# A minibinder against the leucine-responsive regulatory protein

The starting design was a 70-residue minibinder that lay against the leucine-responsive regulatory protein from Pseudomonadota, using its first helix and first strand.

Target sequence: MFAIIDRTDLRLIRVLHADARLSVTALAERIGLSPNATAERMRRLQREGVIAGFTLRLDWAALGRGLIAFVEVKLDRTDGEVFDAFAAAVRDVAGIDECHMVAGGFDYLLKTRHADMAAYRAFLADALATLPGVRETRTYVVMEEVVAGGALPG

Starting binder: GKKEEMEKVAFDTMEYLANLMLAKGLKGTIEVAIRKDGSITLSATTDKEDEEVERVVKEANETLERIFNQ

Co-folded model of the target and the binder:
Amino acid sequence: MFAIIDRTDLRLIRVLHADARLSVTALAERIGLSPNATAERMRRLQREGVIAGFTLRLDWAALGRGLIAFVEVKLDRTDGEVFDAFAAAVRDVAGIDECHMVAGGFDYLLKTRHADMAAYRAFLADALATLPGVRETRTYVVMEEVVAGGALPG
Amino acid sequence: GKKEEMEKVAFDTMEYLANLMLAKGLKGTIEVAIRKDGSITLSATTDKEDEEVERVVKEANETLERIFNQ
Repeated sequence: MFAIIDRTDLRLIRVLHADARLSVTALAERIGLSPNATAERMRRLQREGVIAGFTLRLDWAALGRGLIAFVEVKLDRTDGEVFDAFAAAVRDVAGIDECHMVAGGFDYLLKTRHADMAAYRAFLADALATLPGVRETRTYVVMEEVVAGGALPG
Repeated sequence: GKKEEMEKVAFDTMEYLANLMLAKGLKGTIEVAIRKDGSITLSATTDKEDEEVERVVKEANETLERIFNQ
């Protein structure tokens, strides 16, 4: 199902992307609409799922979780159900920031966050290695975050 | 056990190399691969050749192979 988004909808999204805590009145001023018209657009974009939700951006280093590791995971492909089992299990693992099935020389790419390398090693042994079907892993430690998410639409 | 010992060598070395590369201003990647047969290897790429990085990688892999073949 394809949502219909006009120029004013995009302006609304861009303003919210910069500051999601703006009042409806402030938002309306910035996009050139009445508060009622702005609220109606907000409700429609949320109802249609274009605005999927609101959350926080965190300084993970300040929270003591400054180490980022990317992990390539290769599963044992002899069991056709292993992909579903892995995907289901990974949802319950603390420390996994992102998990993506990829087309390539491995099956999943994970982004994970930890206090330090010792914490990562414990995570590998206690969580990652126990996920269904895990046969091989390759770990890459992040040395610098050059761009960290938050792309704007068009 | 052997697996835990190899993992400690590999990831301690990875941490050491990451700190070393940052201190030297070297850009690059560090990879630890854990394979189906239980073997572990460490590799690093750097934007400028560095003898210390190469030595540390070589020594770590020699240690990992020695433990694996016990």

The binder's strand paired with a target strand through backbone hydrogen bonds, while its helix covered a largely hydrophobic patch including target Met117, Leu124, Val141 and Met143. Residues numbered above 70 here are the target's, and the rest are the binder's.

All structures and changes in binding were computed, not measured. Each trial applied one or more swaps to the baseline, meaning the best design so far.

## The helix face and the loop after the strand

The first trial made the swap E7R, at a helix glutamate that only grazed target Arg121, Leu124 and Ala125. The predicted verdict was an equivalent binder, and the baseline stayed. Arg7 grazed the same residues, perhaps too lightly for the charge reversal to matter.

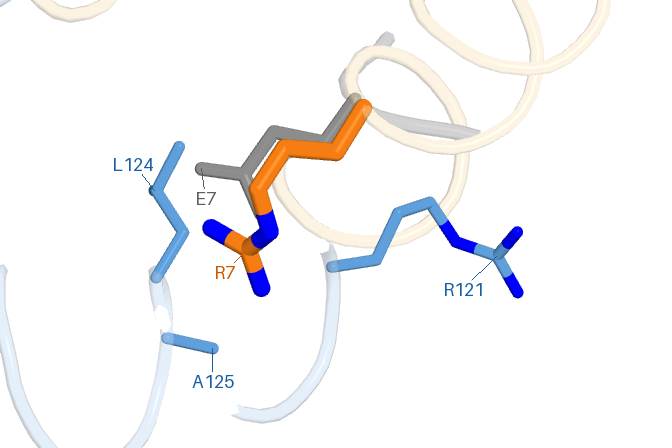
E7R beside target Arg121, Leu124 and Ala125, with the old side chain gray, the new one orange and target residues blue. Each close-up shows one of several predicted models, with close polar atoms joined by dashes; the text counts only contacts that most of the models share.

Trial 2 combined F11V, A33I and R35A. Phe11 had nestled among target Met117, Tyr120, Arg121, Leu124 and Thr139, while Ala33 touched Arg138 and Arg35 lay near it. The variant was predicted to engage the target far less strongly than the baseline did. It could not be placed reliably. Valine probably left the aromatic ring's site underfilled, though that swap was not tested alone.

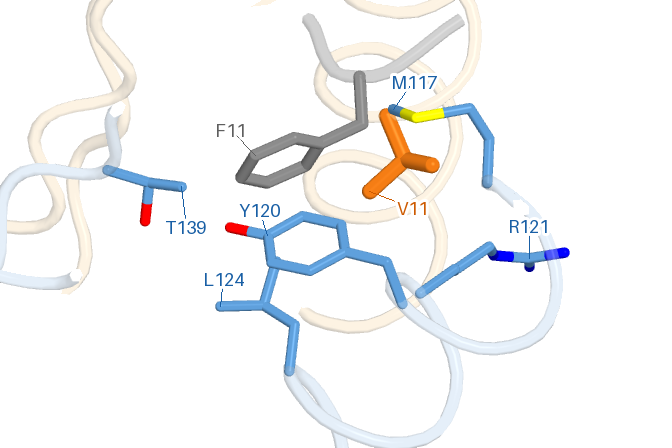
F11V among target Met117, Tyr120, Arg121, Leu124 and Thr139.

Trial 3 made E7A, E15K and K36L, changing the peripheral Glu7 along with Glu15, which rested on target Met117, and Lys36, which rested on Arg135. As a result, predicted affinity fell sharply. No dependable binding arrangement emerged to show which swap was responsible.

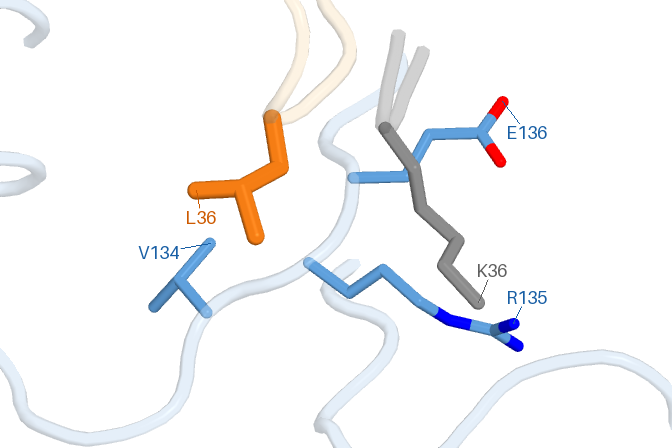
K36L near target Val134, Arg135 and Glu136.

Trial 4 tried K36N alone, at the loop lysine against target Arg135. Relative to the baseline, the modelled interaction was neither stronger nor weaker, and the swap was dropped. Asn36 kept the contact and added a backbone hydrogen bond to Arg135, suggesting that lysine's length and charge were dispensable.

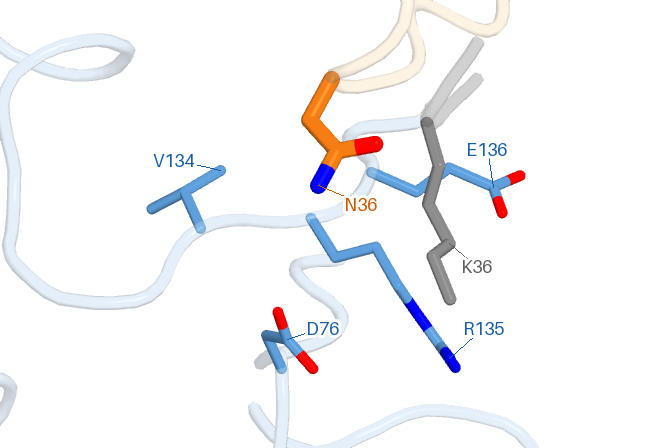
K36N near target Asp76, Arg135 and Glu136.

Trial 5 paired E7R with A18K. Glu7 had skimmed the target helix, and Ala18 had scarcely reached target Val141 and Met143. The predicted consequence for complex formation was a gain, and both swaps entered the baseline. Arg7 now lay against Arg121, Lys18 against Val141 and Met143, and binder Ile30 also met Val141. Since E7R alone had been neutral, A18K probably made the difference, alone or together with it. Lysine's long hydrocarbon stem can cover surface beyond alanine's reach.

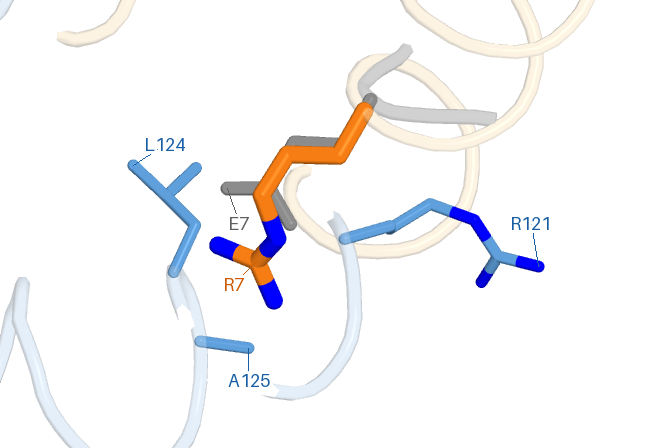
E7R beside target Arg121, Leu124 and Ala125.

## The paired strands

Trial 6 made A33Q, at the strand alanine touching target Arg138. With this swap present, the binder's grip was expected to stay about the same, so alanine remained. Gln33 kept the contact and hydrogen-bonded to Arg138, but such a bond may do little more than replace one with water.

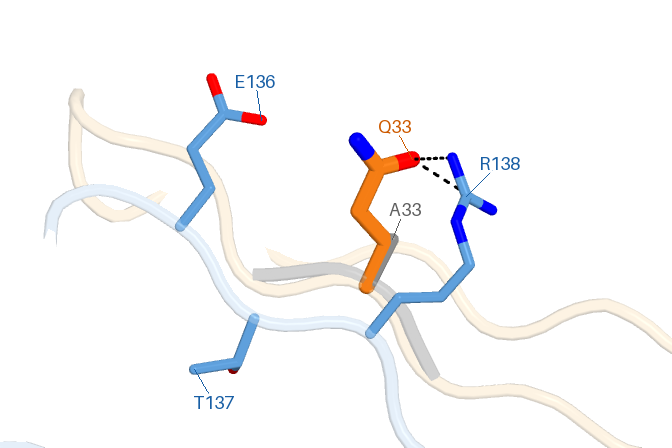
A33Q across from target Glu136, Thr137 and Arg138.

Trial 7 made I34K. Ile34 had leaned on target Leu124 while its backbone paired with Thr137. The computed verdict was a greatly impaired binder. Lys34 kept the backbone bond but contacted Leu128 instead. A positive charge may have been unwelcome on this arginine-rich face.

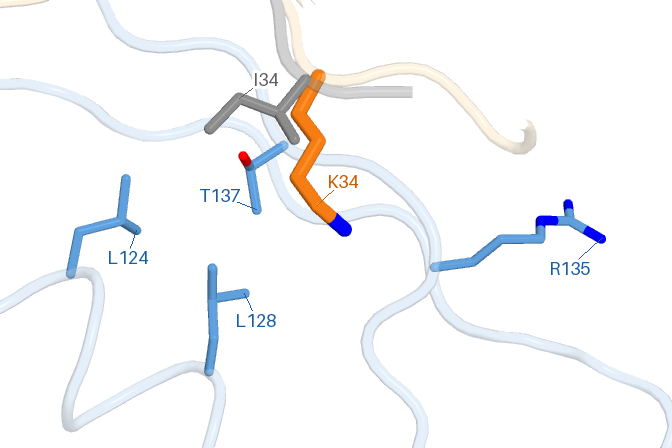
I34K with target Leu124, Leu128, Arg135 and Thr137.

Trial 8 made I34E, at the same isoleucine beside target Leu124 and Thr137. This variant was predicted to engage the target more strongly than the baseline, and replaced it. Glu34 kept the backbone bond and gave up Leu124, while binder Lys36 gained a backbone hydrogen bond to Glu136. Both lysine and glutamate had lost the Leu124 contact, so charge seemed the likelier explanation for their opposite outcomes, although Glu34 showed no salt bridge.

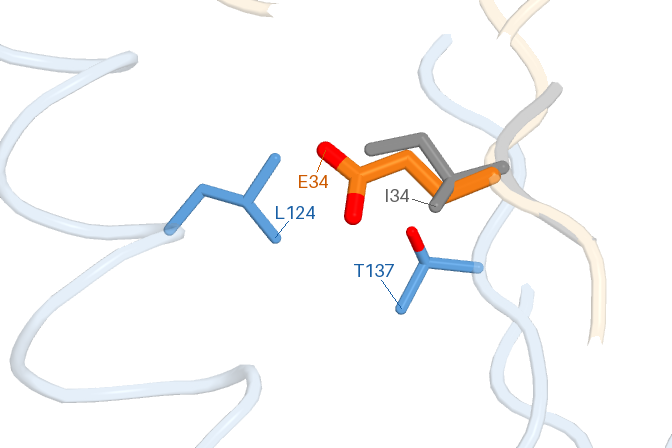
I34E with target Leu124 and Thr137.

Trial 9 combined F11N, V32L and K36A. Phe11 had filled its site by target Tyr120, Val32 had paired with Thr139, and Lys36 had touched Arg135 and Glu136. Predicted affinity dropped steeply as a result. The binder had no trustworthy placement. A small polar residue in place of Phe11 was a plausible cause, but the other swaps could have contributed.

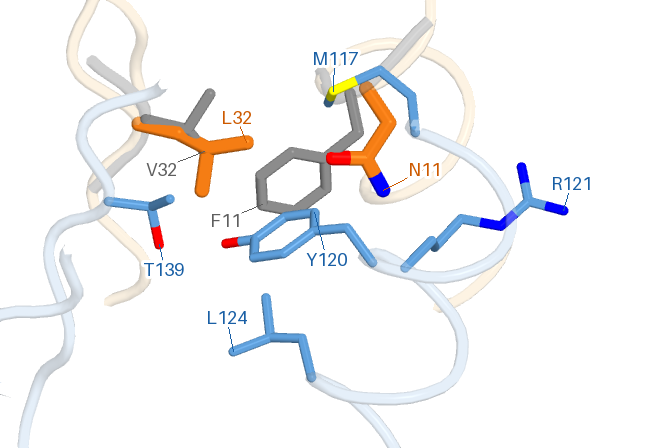
F11N and V32L near target Met117, Tyr120, Leu124 and Thr139.

Trial 10 made K8Q and E31W. Lys8 had lain against the like-charged target Arg121, while Glu31 formed a salt bridge with Arg138 and a hydrogen bond with Tyr140. Compared with the baseline, the predicted interaction was about as strong, and neither swap was kept. Gln8 still touched Arg121, Trp31 lay on Arg138 and Tyr140 without the polar bonds, and binder Met14 lost contact with Thr139. Reduced repulsion may have offset those losses.

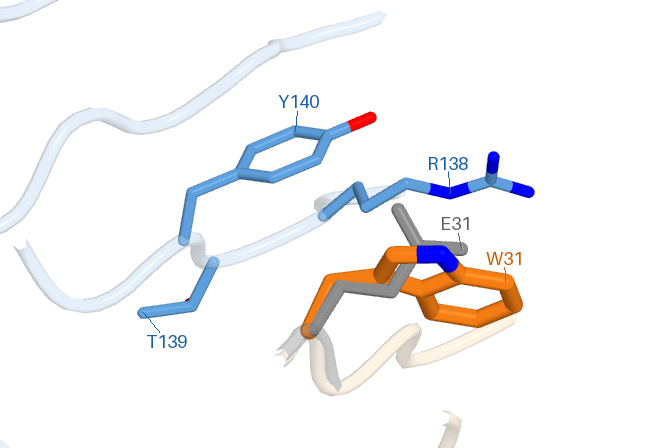
E31W beside target Arg138, Thr139 and Tyr140.

## Where helix and strand meet the target together

Trial 11 joined F11Y with I30K. Phe11 had sat between the target's helix and strand, and Ile30 against target Val141 and Met143. The modelled effect on complex formation was a large loss. Tyr11 retained the ring's neighbours and hydrogen-bonded to Thr139, but Lys30 reached only Met143. Among other shifts, binder Lys18 also lost Val141. Uncovering that valine or burying a hydroxyl could each have been costly.

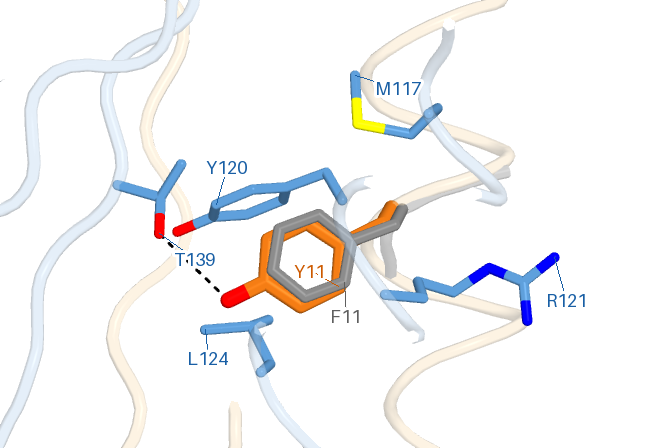
F11Y among target Met117, Tyr120, Arg121, Leu124 and Thr139.

Trial 12 made E15M, E31R and V32A. Glu15 had touched target Met117, Glu31 had bonded to Arg138 and Tyr140, and Val32 had paired with Thr139. With these swaps present, the binder's hold was expected to loosen greatly. No reliable complex emerged. Arg31 would have turned a salt bridge into repulsion, and Ala32 might have left a cavity, but neither effect was isolated.

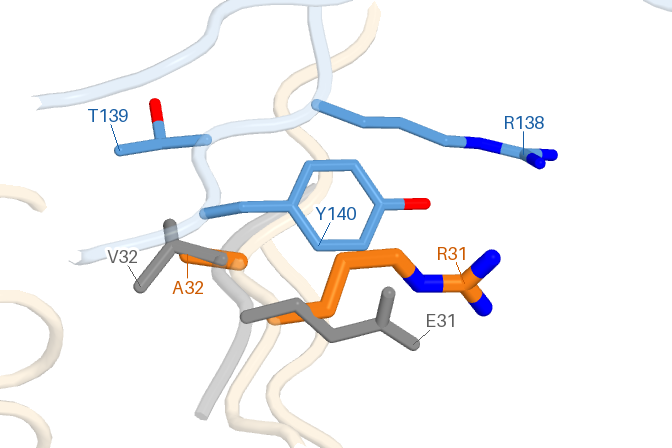
E31R and V32A across from target Arg138, Thr139 and Tyr140.

Trial 13 tried M14Y, at a helix methionine that fitted against target Met117, Thr139 and Val141. The predicted verdict was a much poorer binder. Tyr14 touched Val141 and hydrogen-bonded to its backbone, but abandoned Met117 and Thr139. Binder Arg7 also slipped off Arg121, and Lys18 off Val141. The rigid ring probably displaced the helix where flexible methionine had fitted.

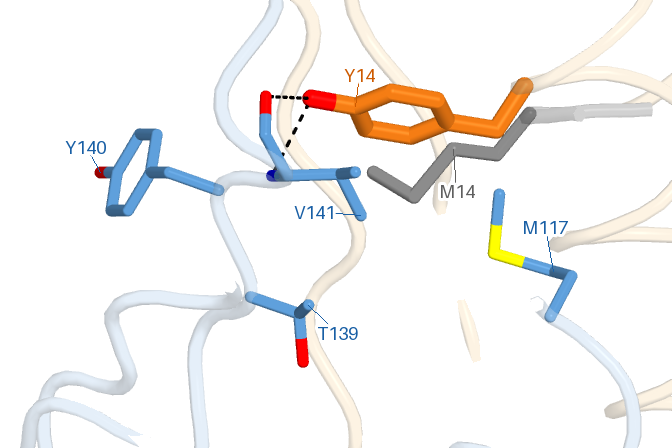
M14Y with target Met117, Thr139, Tyr140 and Val141.

Trial 14 combined R7H, F11H and E15R. Arg7 had rested on target Arg121 and Ala125, Phe11 in its site by Tyr120, and Glu15 on Met117. The variant was computed to engage the target far more weakly than the baseline did. Its position was too uncertain to interpret, though the result fitted a preference for a nonpolar ring at position 11.

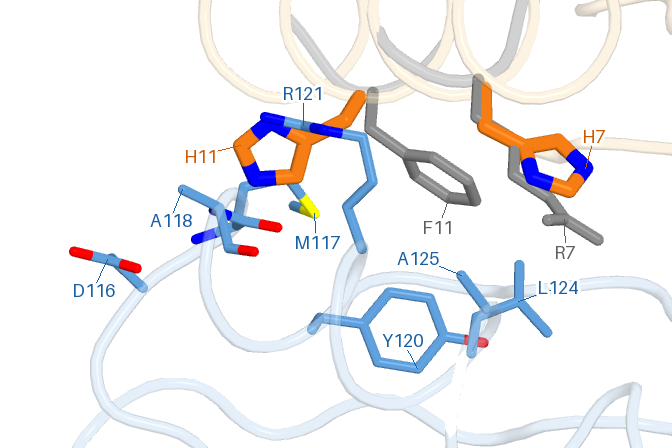
F11H and R7H, overlaid on the earlier design's pose, near target Met117, Tyr120, Arg121 and Leu124.

## The polar rim and its neighbours

Trial 15 made E15D, R35K and K36N. Glu15 had touched target Met117, while Arg35 and Lys36 sat near the like charges of Arg138 and Arg135, respectively. As a result of these swaps, predicted affinity increased, and all three joined the baseline. Asp15 kept Met117, Lys35 only brushed Arg135 and Glu136, and Asn36 preserved the loop's contacts, although binder Glu31 lost its hydrogen bond to Tyr140. Both like-charge pairings disappeared, which may explain the gain, but no single swap could be credited.

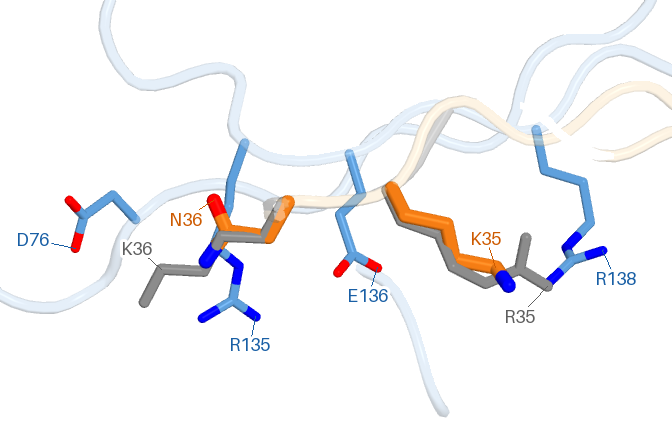
K36N and R35K near target Arg135, Glu136 and Arg138.

Trial 16 made K8V, K35R and E49V. Lys8 had touched target Arg121, Lys35 had brushed Arg135 and Glu136, and Glu49 sat in a loop without lasting target contact. Relative to the baseline, predicted binding was essentially unchanged, and the swaps were dropped. Val8 met Arg121 without a charge, and Val49 stayed clear. Arg35 again approached Arg138, and Glu31 regained its bond to Tyr140, so small effects may have cancelled.

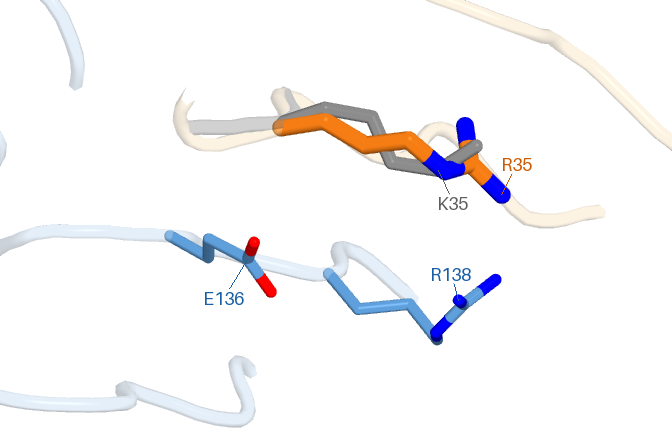
K35R beside target Glu136 and Arg138.

Trial 17 paired R7H with V32I. Arg7 had lain on target Arg121 and Ala125, and Val32 had paired with Thr139. The predicted consequence for complex formation was a large loss. His7 touched Arg121 and Leu124, and Ile32 kept its backbone bond. Binder Asn36 lost its bond to Glu136 and Lys35 neared Arg138, while Glu31 bonded to Tyr140 again. These modest shifts did not clearly explain so large a drop.

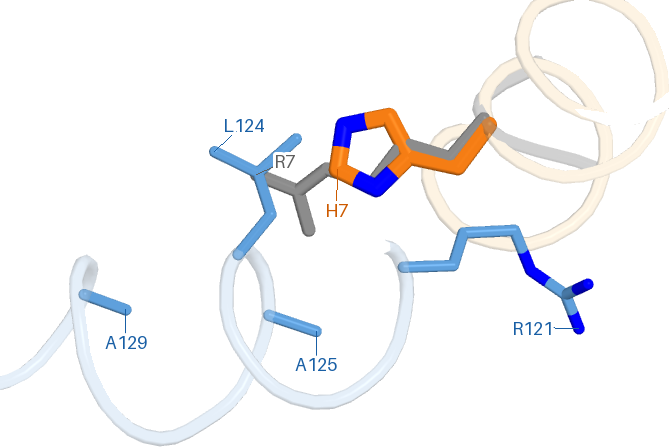
R7H beside target Arg121, Leu124, Ala125 and Ala129.

## The whole interface

The best design came from trial 15 and carried E7R, E15D, A18K, I34E, R35K and K36N. It was predicted to bind far better than the start, with a confidently modelled interface.

Final binder: GKKEEMRKVAFDTMDYLKNLMLAKGLKGTIEVAEKNDGSITLSATTDKEDEEVERVVKEANETLERIFNQ

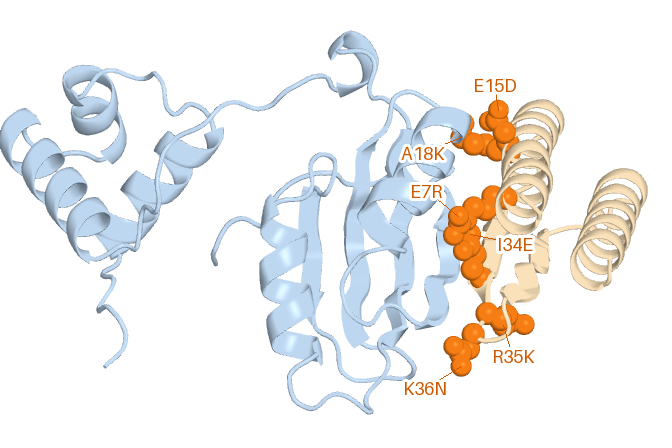
The final complex, with the target pale blue, the binder pale orange and side chains that differ from the start as orange spheres.

The predictions favored a hydrophobic centre, with binder Phe11 between the target's helix and strand and flexible Met14 beside it. Long or aliphatic side chains at Lys18, Met21, Leu22 and Ile30 covered target Val141 and Met143. Positions 32 and 34 supplied backbone pairing with Thr139 and Thr137, and did best as valine and glutamate. At the rim, the predictions favored Asp15, Lys35 and Asn36 as a set, and tolerated some variation at positions 8, 31 and 33.

They argued against lysine at 34, tyrosine at 14, and trading close packing for an extra hydrogen bond. Every variant that replaced Phe11 or Val32 also fared far worse, always alongside other swaps, so the cautious choice was to keep both.